User: The target is a YigZ family protein from Phoenicibacter congonensis.

Target sequence: MKEKFFTIDGLVAGEIVEKKSRFIAQICHVESEDEALTFIADVKKEHIQARHNVYAYIVGAQSSATQRIRFTDDGEPSQTAGKPTLETLQHASLCNVACVVTRYFGGTLLGTGGLVRAYSGAVKAAIENAQAEGLYHEVVEYDEKVETCSYSAFEQLKRIIEQQNGIILNVDYAEEVTVQFKVPKA

Starting minibinder: MLRRILRKALKLRRRLFGKNANSRIGRLALMHIYRYVRRGYPLKRIARMVRKSYRWFKILRKFAR

Computed backbone of the complex, before any changes:
Amino acid sequence: MKEKFFTIDGLVAGEIVEKKSRFIAQICHVESEDEALTFIADVKKEHIQARHNVYAYIVGAQSSATQRIRFTDDGEPSQTAGKPTLETLQHASLCNVACVVTRYFGGTLLGTGGLVRAYSGAVKAAIENAQAEGLYHEVVEYDEKVETCSYSAFEQLKRIIEQQNGIILNVDYAEEVTVQFKVPKA
Amino acid sequence: MLRRILRKALKLRRRLFGKNANSRIGRLALMHIYRYVRRGYPLKRIARMVRKSYRWFKILRKFAR
Repeated sequence: MKEKFFTIDGLVAGEIVEKKSRFIAQICHVESEDEALTFIADVKKEHIQARHNVYAYIVGAQSSATQRIRFTDDGEPSQTAGKPTLETLQHASLCNVACVVTRYFGGTLLGTGGLVRAYSGAVKAAIENAQAEGLYHEVVEYDEKVETCSYSAFEQLKRIIEQQNGIILNVDYAEEVTVQFKVPKA
Repeated sequence: MLRRILRKALKLRRRLFGKNANSRIGRLALMHIYRYVRRGYPLKRIARMVRKSYRWFKILRKFAR
């Protein structure tokens, strides 16, 4: 049972080299299995010459919805690639991410322990880059609200919303000002 | 509301990517930009987040050749 989750915005990457093989991890923010699968397909299309495109994803709702988790080894030995990839994401408390680790074979075979370390290391490098770039952040749930006020009260309403760490979504200027906004749940 | 959100997202993508707006990276970016605009993120914040994330995409393209 988790009370806090983190995610990564946009796209980040990391790379390691292990015994001349290159392991390139890409992590993308996704909010559905369809988005995750689309990203995975896009990476495979970009790296069509790669021996393996291992993936894992975690798609979860912040409410009562059940998480969707999937991984595959994509031709690597069982439990040596996809599972380490998933576990590294989980150790960073990540949700709503899809990760693909692309391996280019370098001529030297890795044992199962070497593969586990290489896949985990590439994912960790990408997460560390996300943290360094400020793209790793807590998932915040919001309540959406609507308030109507006079034009003279509008600036005060904006300050109140800002003080609650709220975000204004829309402002309608009619006889009165109607503000649609959201605030973090308590 | 969706049409206005999409219009803002497309305009921002064109500003950020220019001639590359319809490339693979531009199409991927639109998904994230649209989401951020819909959620009310300030456009300057969205631009910073997108630029940071897609710096890595450019690096990875060099390795995919």

All structures and outcomes here are computed predictions, with no experimental confirmation.

The first candidate changes binder alanine 21 to arginine, in a loop with no stable target contact. Would that help or hurt the interaction?

Reply: Neither, really, in the prediction. Arg21 finds no lasting partner either, so the starting design remains the baseline.

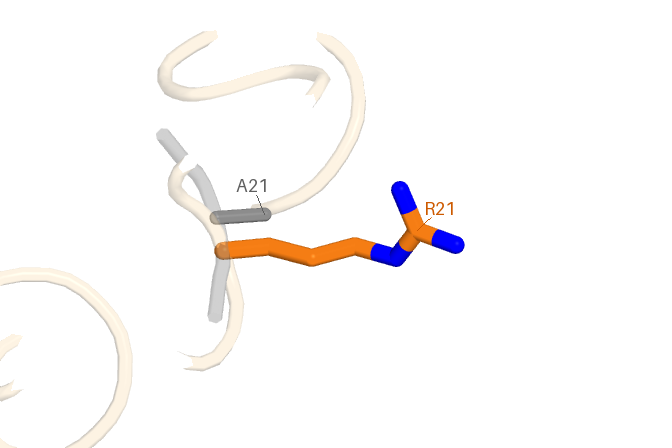
Alanine 21 to arginine, with the old side chain gray and the new orange; target residues, blue in close-ups, are too distant to appear. Here and below, any dashes link polar atoms that lie close in one sampled model; the description keeps to bonds found in a majority of the models.

User: Binder Arg39, in helix 2, forms a salt bridge with target Glu31. After arginine 39 to histidine, is binding more or less avid?

Reply: Apparently neither; predicted binding looks unchanged. His39 gives up the bridge and makes a backbone hydrogen bond with target Lys182, which may compensate. The baseline stays.

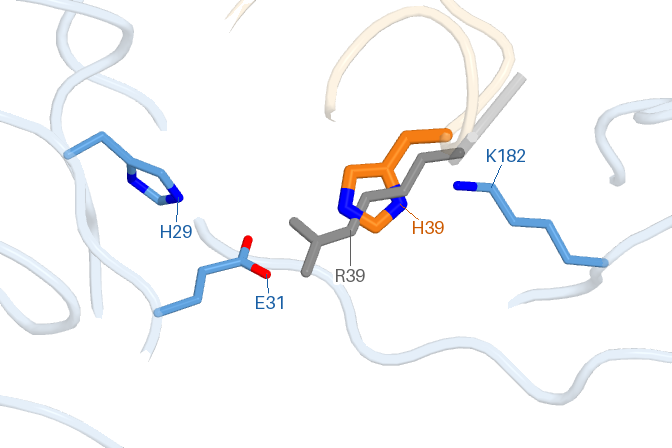
Arginine 39 to histidine, with target His29, Glu31 and Lys182.

User: Binder Lys52, in helix 3, hydrogen-bonds to the backbone of target Glu133. Is the design improved by lysine 52 to methionine?

Reply: It appears so, by a large predicted margin. Met52 rests against target Glu133 and Leu135, while binder Arg45 gains a salt bridge with target Asp9. An uncharged side chain probably suits the greasy leucine better than lysine does. This becomes the baseline.

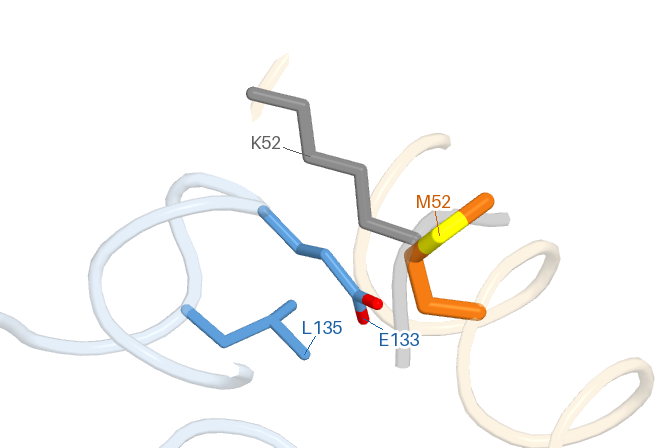
Lysine 52 to methionine, with target Glu133 and Leu135.

User: I only have budget for improvements. Does leucine 28 to glutamate with methionine 52 to phenylalanine qualify? Binder Leu28, in helix 2, touches target Cys28, and Met52 touches target Glu133 and Leu135.

Reply: It doesn't; predicted binding drops sharply. The binder can no longer be placed reliably, so its new contacts are unknown. A charge against a nonpolar patch could be costly, as could a bulky ring at 52, but the effects cannot be separated. Both mutations are dropped.

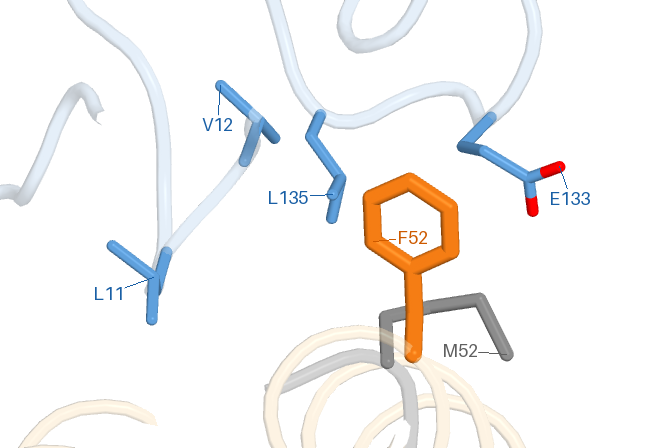
Methionine 52 to phenylalanine, with target Leu11, Val12, Glu133 and Leu135.

User: Binder Ser53, in helix 3, hydrogen-bonds to the backbone of target Leu11. Describe how the serine 53 to methionine candidate compares with the baseline.

Reply: It is predicted to bind more tightly. Met53 lies across target Gly10 and Leu11. Glycine leaves room for a long side chain and leucine offers a hydrophobic partner, which plausibly outweighs the lost hydrogen bond. Met53 joins Met52 in the baseline.

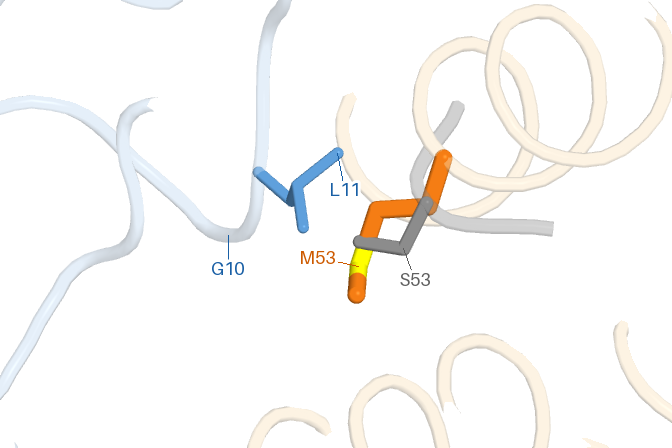
Serine 53 to methionine, with target Gly10 and Leu11.

User: Binder Ala21 still has no regular partner. On this baseline, does alanine 21 to arginine give tighter binding?

Reply: No, the candidate is modelled to bind about as tightly. Arg21 again makes no persistent contact, suggesting that this loop position lies outside the interface. Alanine stays.

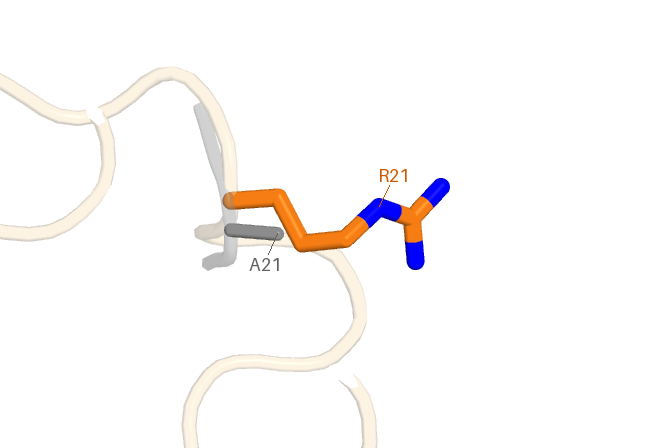
Alanine 21 to arginine, with no target residue near enough to draw.

User: Would tyrosine 41 to arginine plus arginine 48 to lysine help or hurt? Binder Tyr41, in a loop, grazes target Lys182, and Arg48, in helix 3, leans on target Gly134 and Leu135.

Reply: Hurt, and badly, the prediction says. Arg41 has no stable partner, and Lys48 only brushes target Glu133. Lysine keeps the charge but lacks arginine's broad, flat tip, which may matter for covering that target loop. Either mutation could be responsible, and neither is kept.

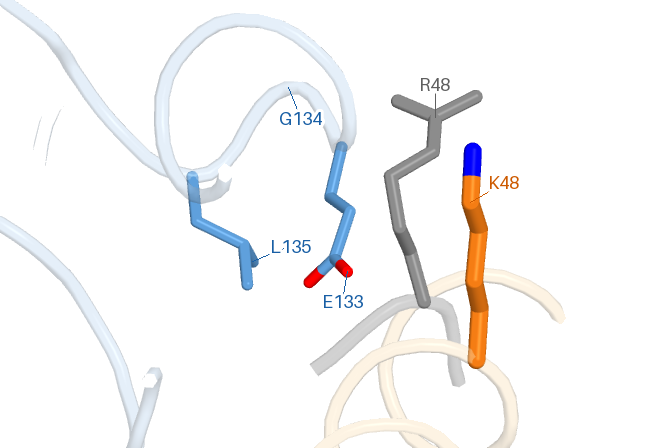
Arginine 48 to lysine, with target Glu133, Gly134 and Leu135.

User: Binder Ala64, at the end of helix 3, touches target Glu46. After alanine 64 to serine, is binding more or less avid?

Reply: Apparently neither, as computed. Ser64 keeps that contact, and neighboring Phe63 gains a backbone hydrogen bond with target His47, to no evident benefit. Either small side chain seems to fit, and the baseline holds.

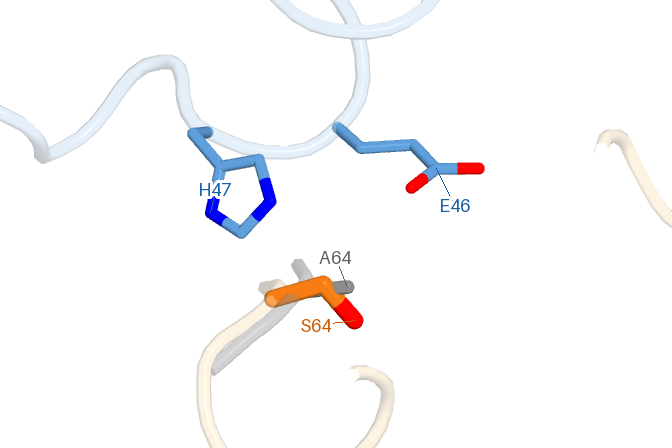
Alanine 64 to serine, with target Glu46 and His47.

User: Binder Leu28 sits against target Cys28 and Phe39, and Leu60, in helix 3, against target Ala13 and Gln26. Is the design improved by leucine 28 to phenylalanine with leucine 60 to phenylalanine?

Reply: It appears not; predicted binding worsens greatly. Phe28 keeps target Cys28 but trades Phe39 for Leu11, while Phe60 adds target Ile24 and His47. Binder Arg24 loses its hold on target Gln26 and Asp42. One or both rings may be too bulky for the helices to seat well. The leucines stay.

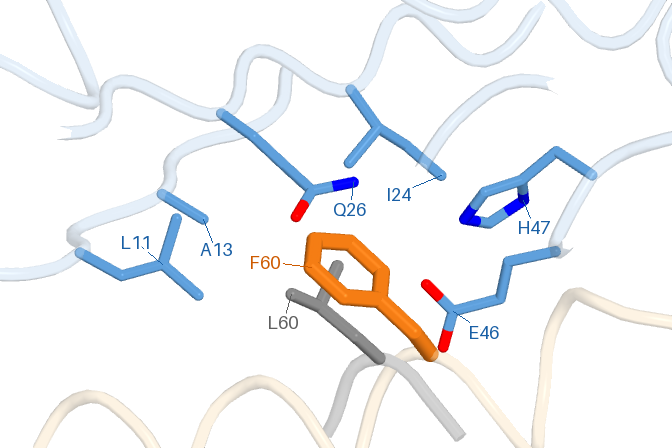
Leucine 60 to phenylalanine, with target Leu11, Ala13, Ile24, Gln26, Glu46 and His47.

User: Binder His32, in helix 2, contacts target Gly10 and His29. Does histidine 32 to methionine qualify for my budget?

Reply: It doesn't; predicted binding goes down. Met32 touches the same residues, so the contacts don't explain the loss. Histidine's flat, polar ring may simply match this spot better, and it is retained.

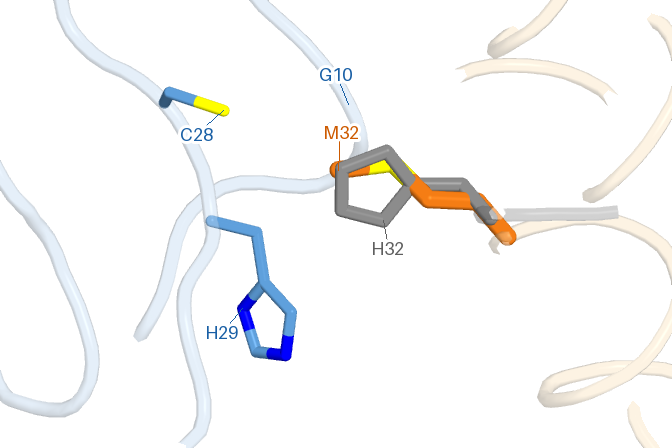
Histidine 32 to methionine, with target Gly10, Cys28 and His29.

User: Describe how tyrosine 34 to lysine with methionine 52 to alanine compares with the baseline. Binder Tyr34, in helix 2, has no consistent target contact, while Met52 meets target Glu133 and Leu135.

Reply: This candidate is expected to bind more tightly. Lys34 also stays clear of the target, Ala52 keeps only Leu135, and binder Trp56 now presses against and hydrogen-bonds to target Glu133. Alanine may make room for the tryptophan while remaining nonpolar, though neither mutation can be credited alone. Both enter the baseline.

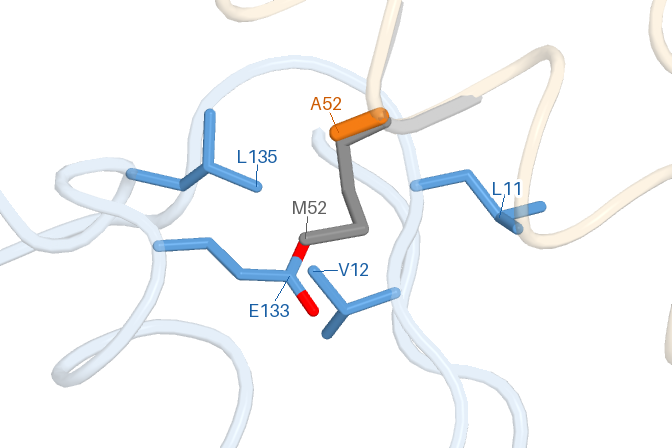
Methionine 52 to alanine, with target Leu11, Val12, Glu133 and Leu135.

User: Binder Phe63, late in helix 3, lies on target Arg22 and Ile24 and makes a backbone hydrogen bond with target Tyr104. Does phenylalanine 63 to methionine give tighter binding?

Reply: No, predicted binding is about the same. Met63 keeps target Ile24 and picks up Glu15 while losing the rest, so a ring seems optional here. The baseline is unchanged.

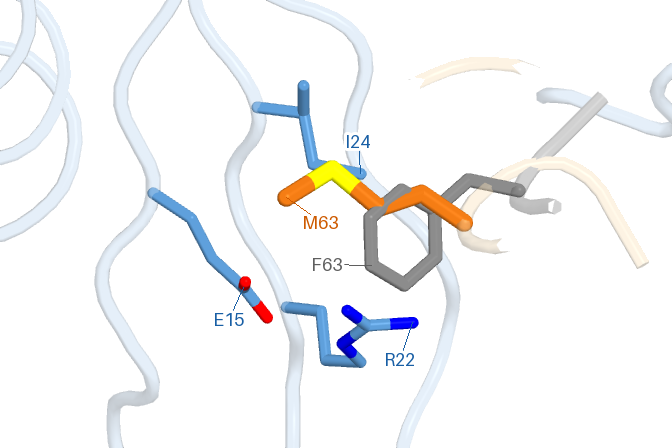
Phenylalanine 63 to methionine, with target Glu15, Arg22 and Ile24.

User: Would phenylalanine 63 to tyrosine help or hurt, starting from those same contacts?

Reply: Neither, really, as modelled. Tyr63 preserves them, packs against target Tyr104 and adds a backbone hydrogen bond with target His47, while binder Trp56 loses its packing against target Glu133. Covering Ile24, as every residue tried here does, may be enough. Phe63 stays.

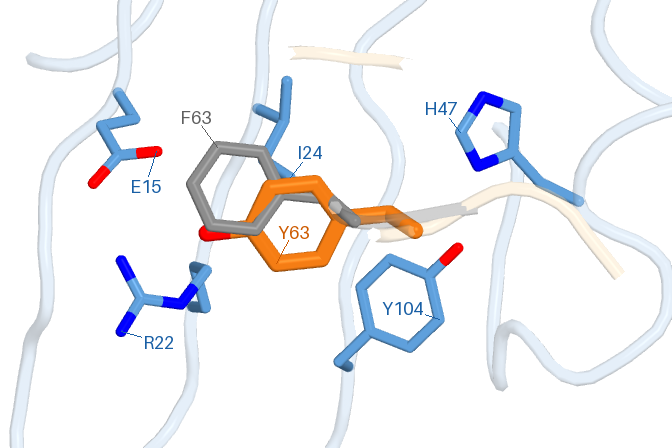
Phenylalanine 63 to tyrosine, with target Glu15, Arg22, Ile24, His47 and Tyr104.

User: Binder Arg35, in helix 2, forms salt bridges with target Glu31 and Glu35. After arginine 35 to lysine, is binding more or less avid?

Reply: Apparently neither; the prediction hardly moves. Lys35 bridges only to target Glu35, and binder His32 gains a hydrogen bond to the backbone of target His29. Either positive side chain seems adequate for this acidic patch. The baseline keeps arginine.

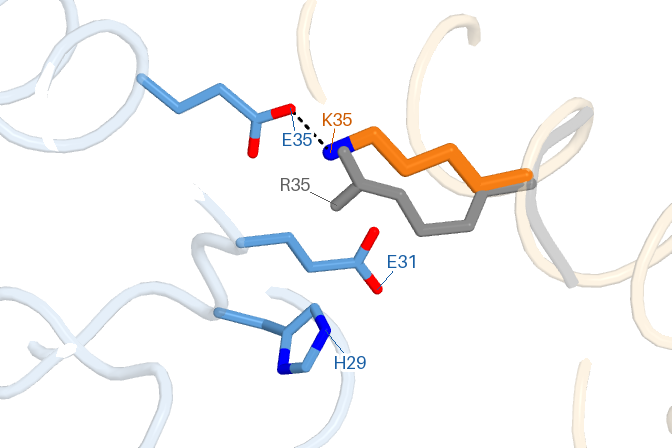
Arginine 35 to lysine, with target His29, Glu31 and Glu35.

User: Binder Arg55, in helix 3, forms a salt bridge with target Glu133. Is the design improved by arginine 55 to glutamine?

Reply: It appears not; predicted binding is essentially level. Gln55 has no lasting partner, and binder Ala52 and Trp56 lose their packing against target Leu135 and Glu133, respectively. The bridge may be too exposed to water to matter much, though the contacts don't explain why the other losses cost so little. Arg55 stays.

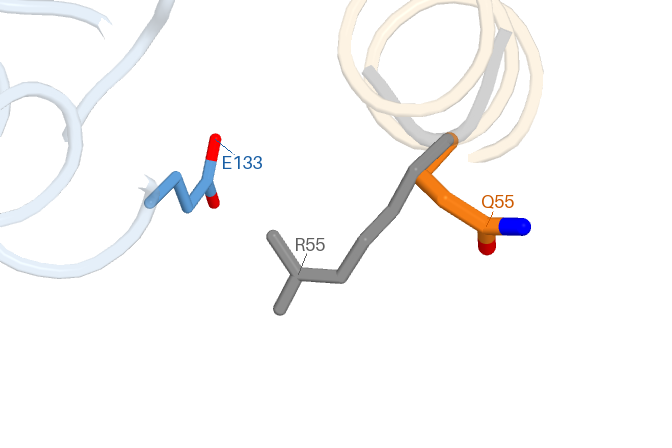
Arginine 55 to glutamine, with target Glu133.

User: Which design is best overall, and what does this target want from a binder?

Reply: The best carries tyrosine 34 to lysine, lysine 52 to alanine and serine 53 to methionine. It is predicted to bind far better than the start, with a confidently modelled interface.

Final sequence: MLRRILRKALKLRRRLFGKNANSRIGRLALMHIKRYVRRGYPLKRIARMVRAMYRWFKILRKFAR

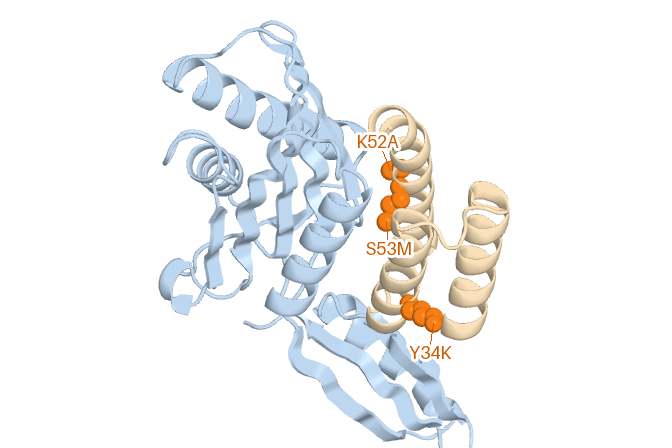
The final complex, with the target pale blue, the binder pale orange and side chains that differ from the start as orange spheres.

The predictions favor nonpolar contact from helix 3: methionine at 53 over target Gly10 and Leu11, and alanine or methionine rather than lysine at 52, beside target Leu135. Binder Trp56, never varied, spans target Leu11 to Ala13, Asn129 and Glu133. In helix 2, histidine is preferred to methionine at 32, against target Gly10 and His29.

Binder arginines 24, 35, 39, 45 and 55 face acidic target residues, but the tested replacements at 35, 39 and 55 make little predicted difference. Positions 21, 63 and 64 also look tolerant.

The predictions favor keeping binder Leu28 against target Cys28 and Phe39, Leu60 against target Ala13 and Gln26, and Arg48 against target Gly134 and Leu135, along with Tyr41. That evidence comes from paired mutations, so the combinations to avoid are binder Glu28 with Phe52, Phe28 with Phe60, and Arg41 with Lys48.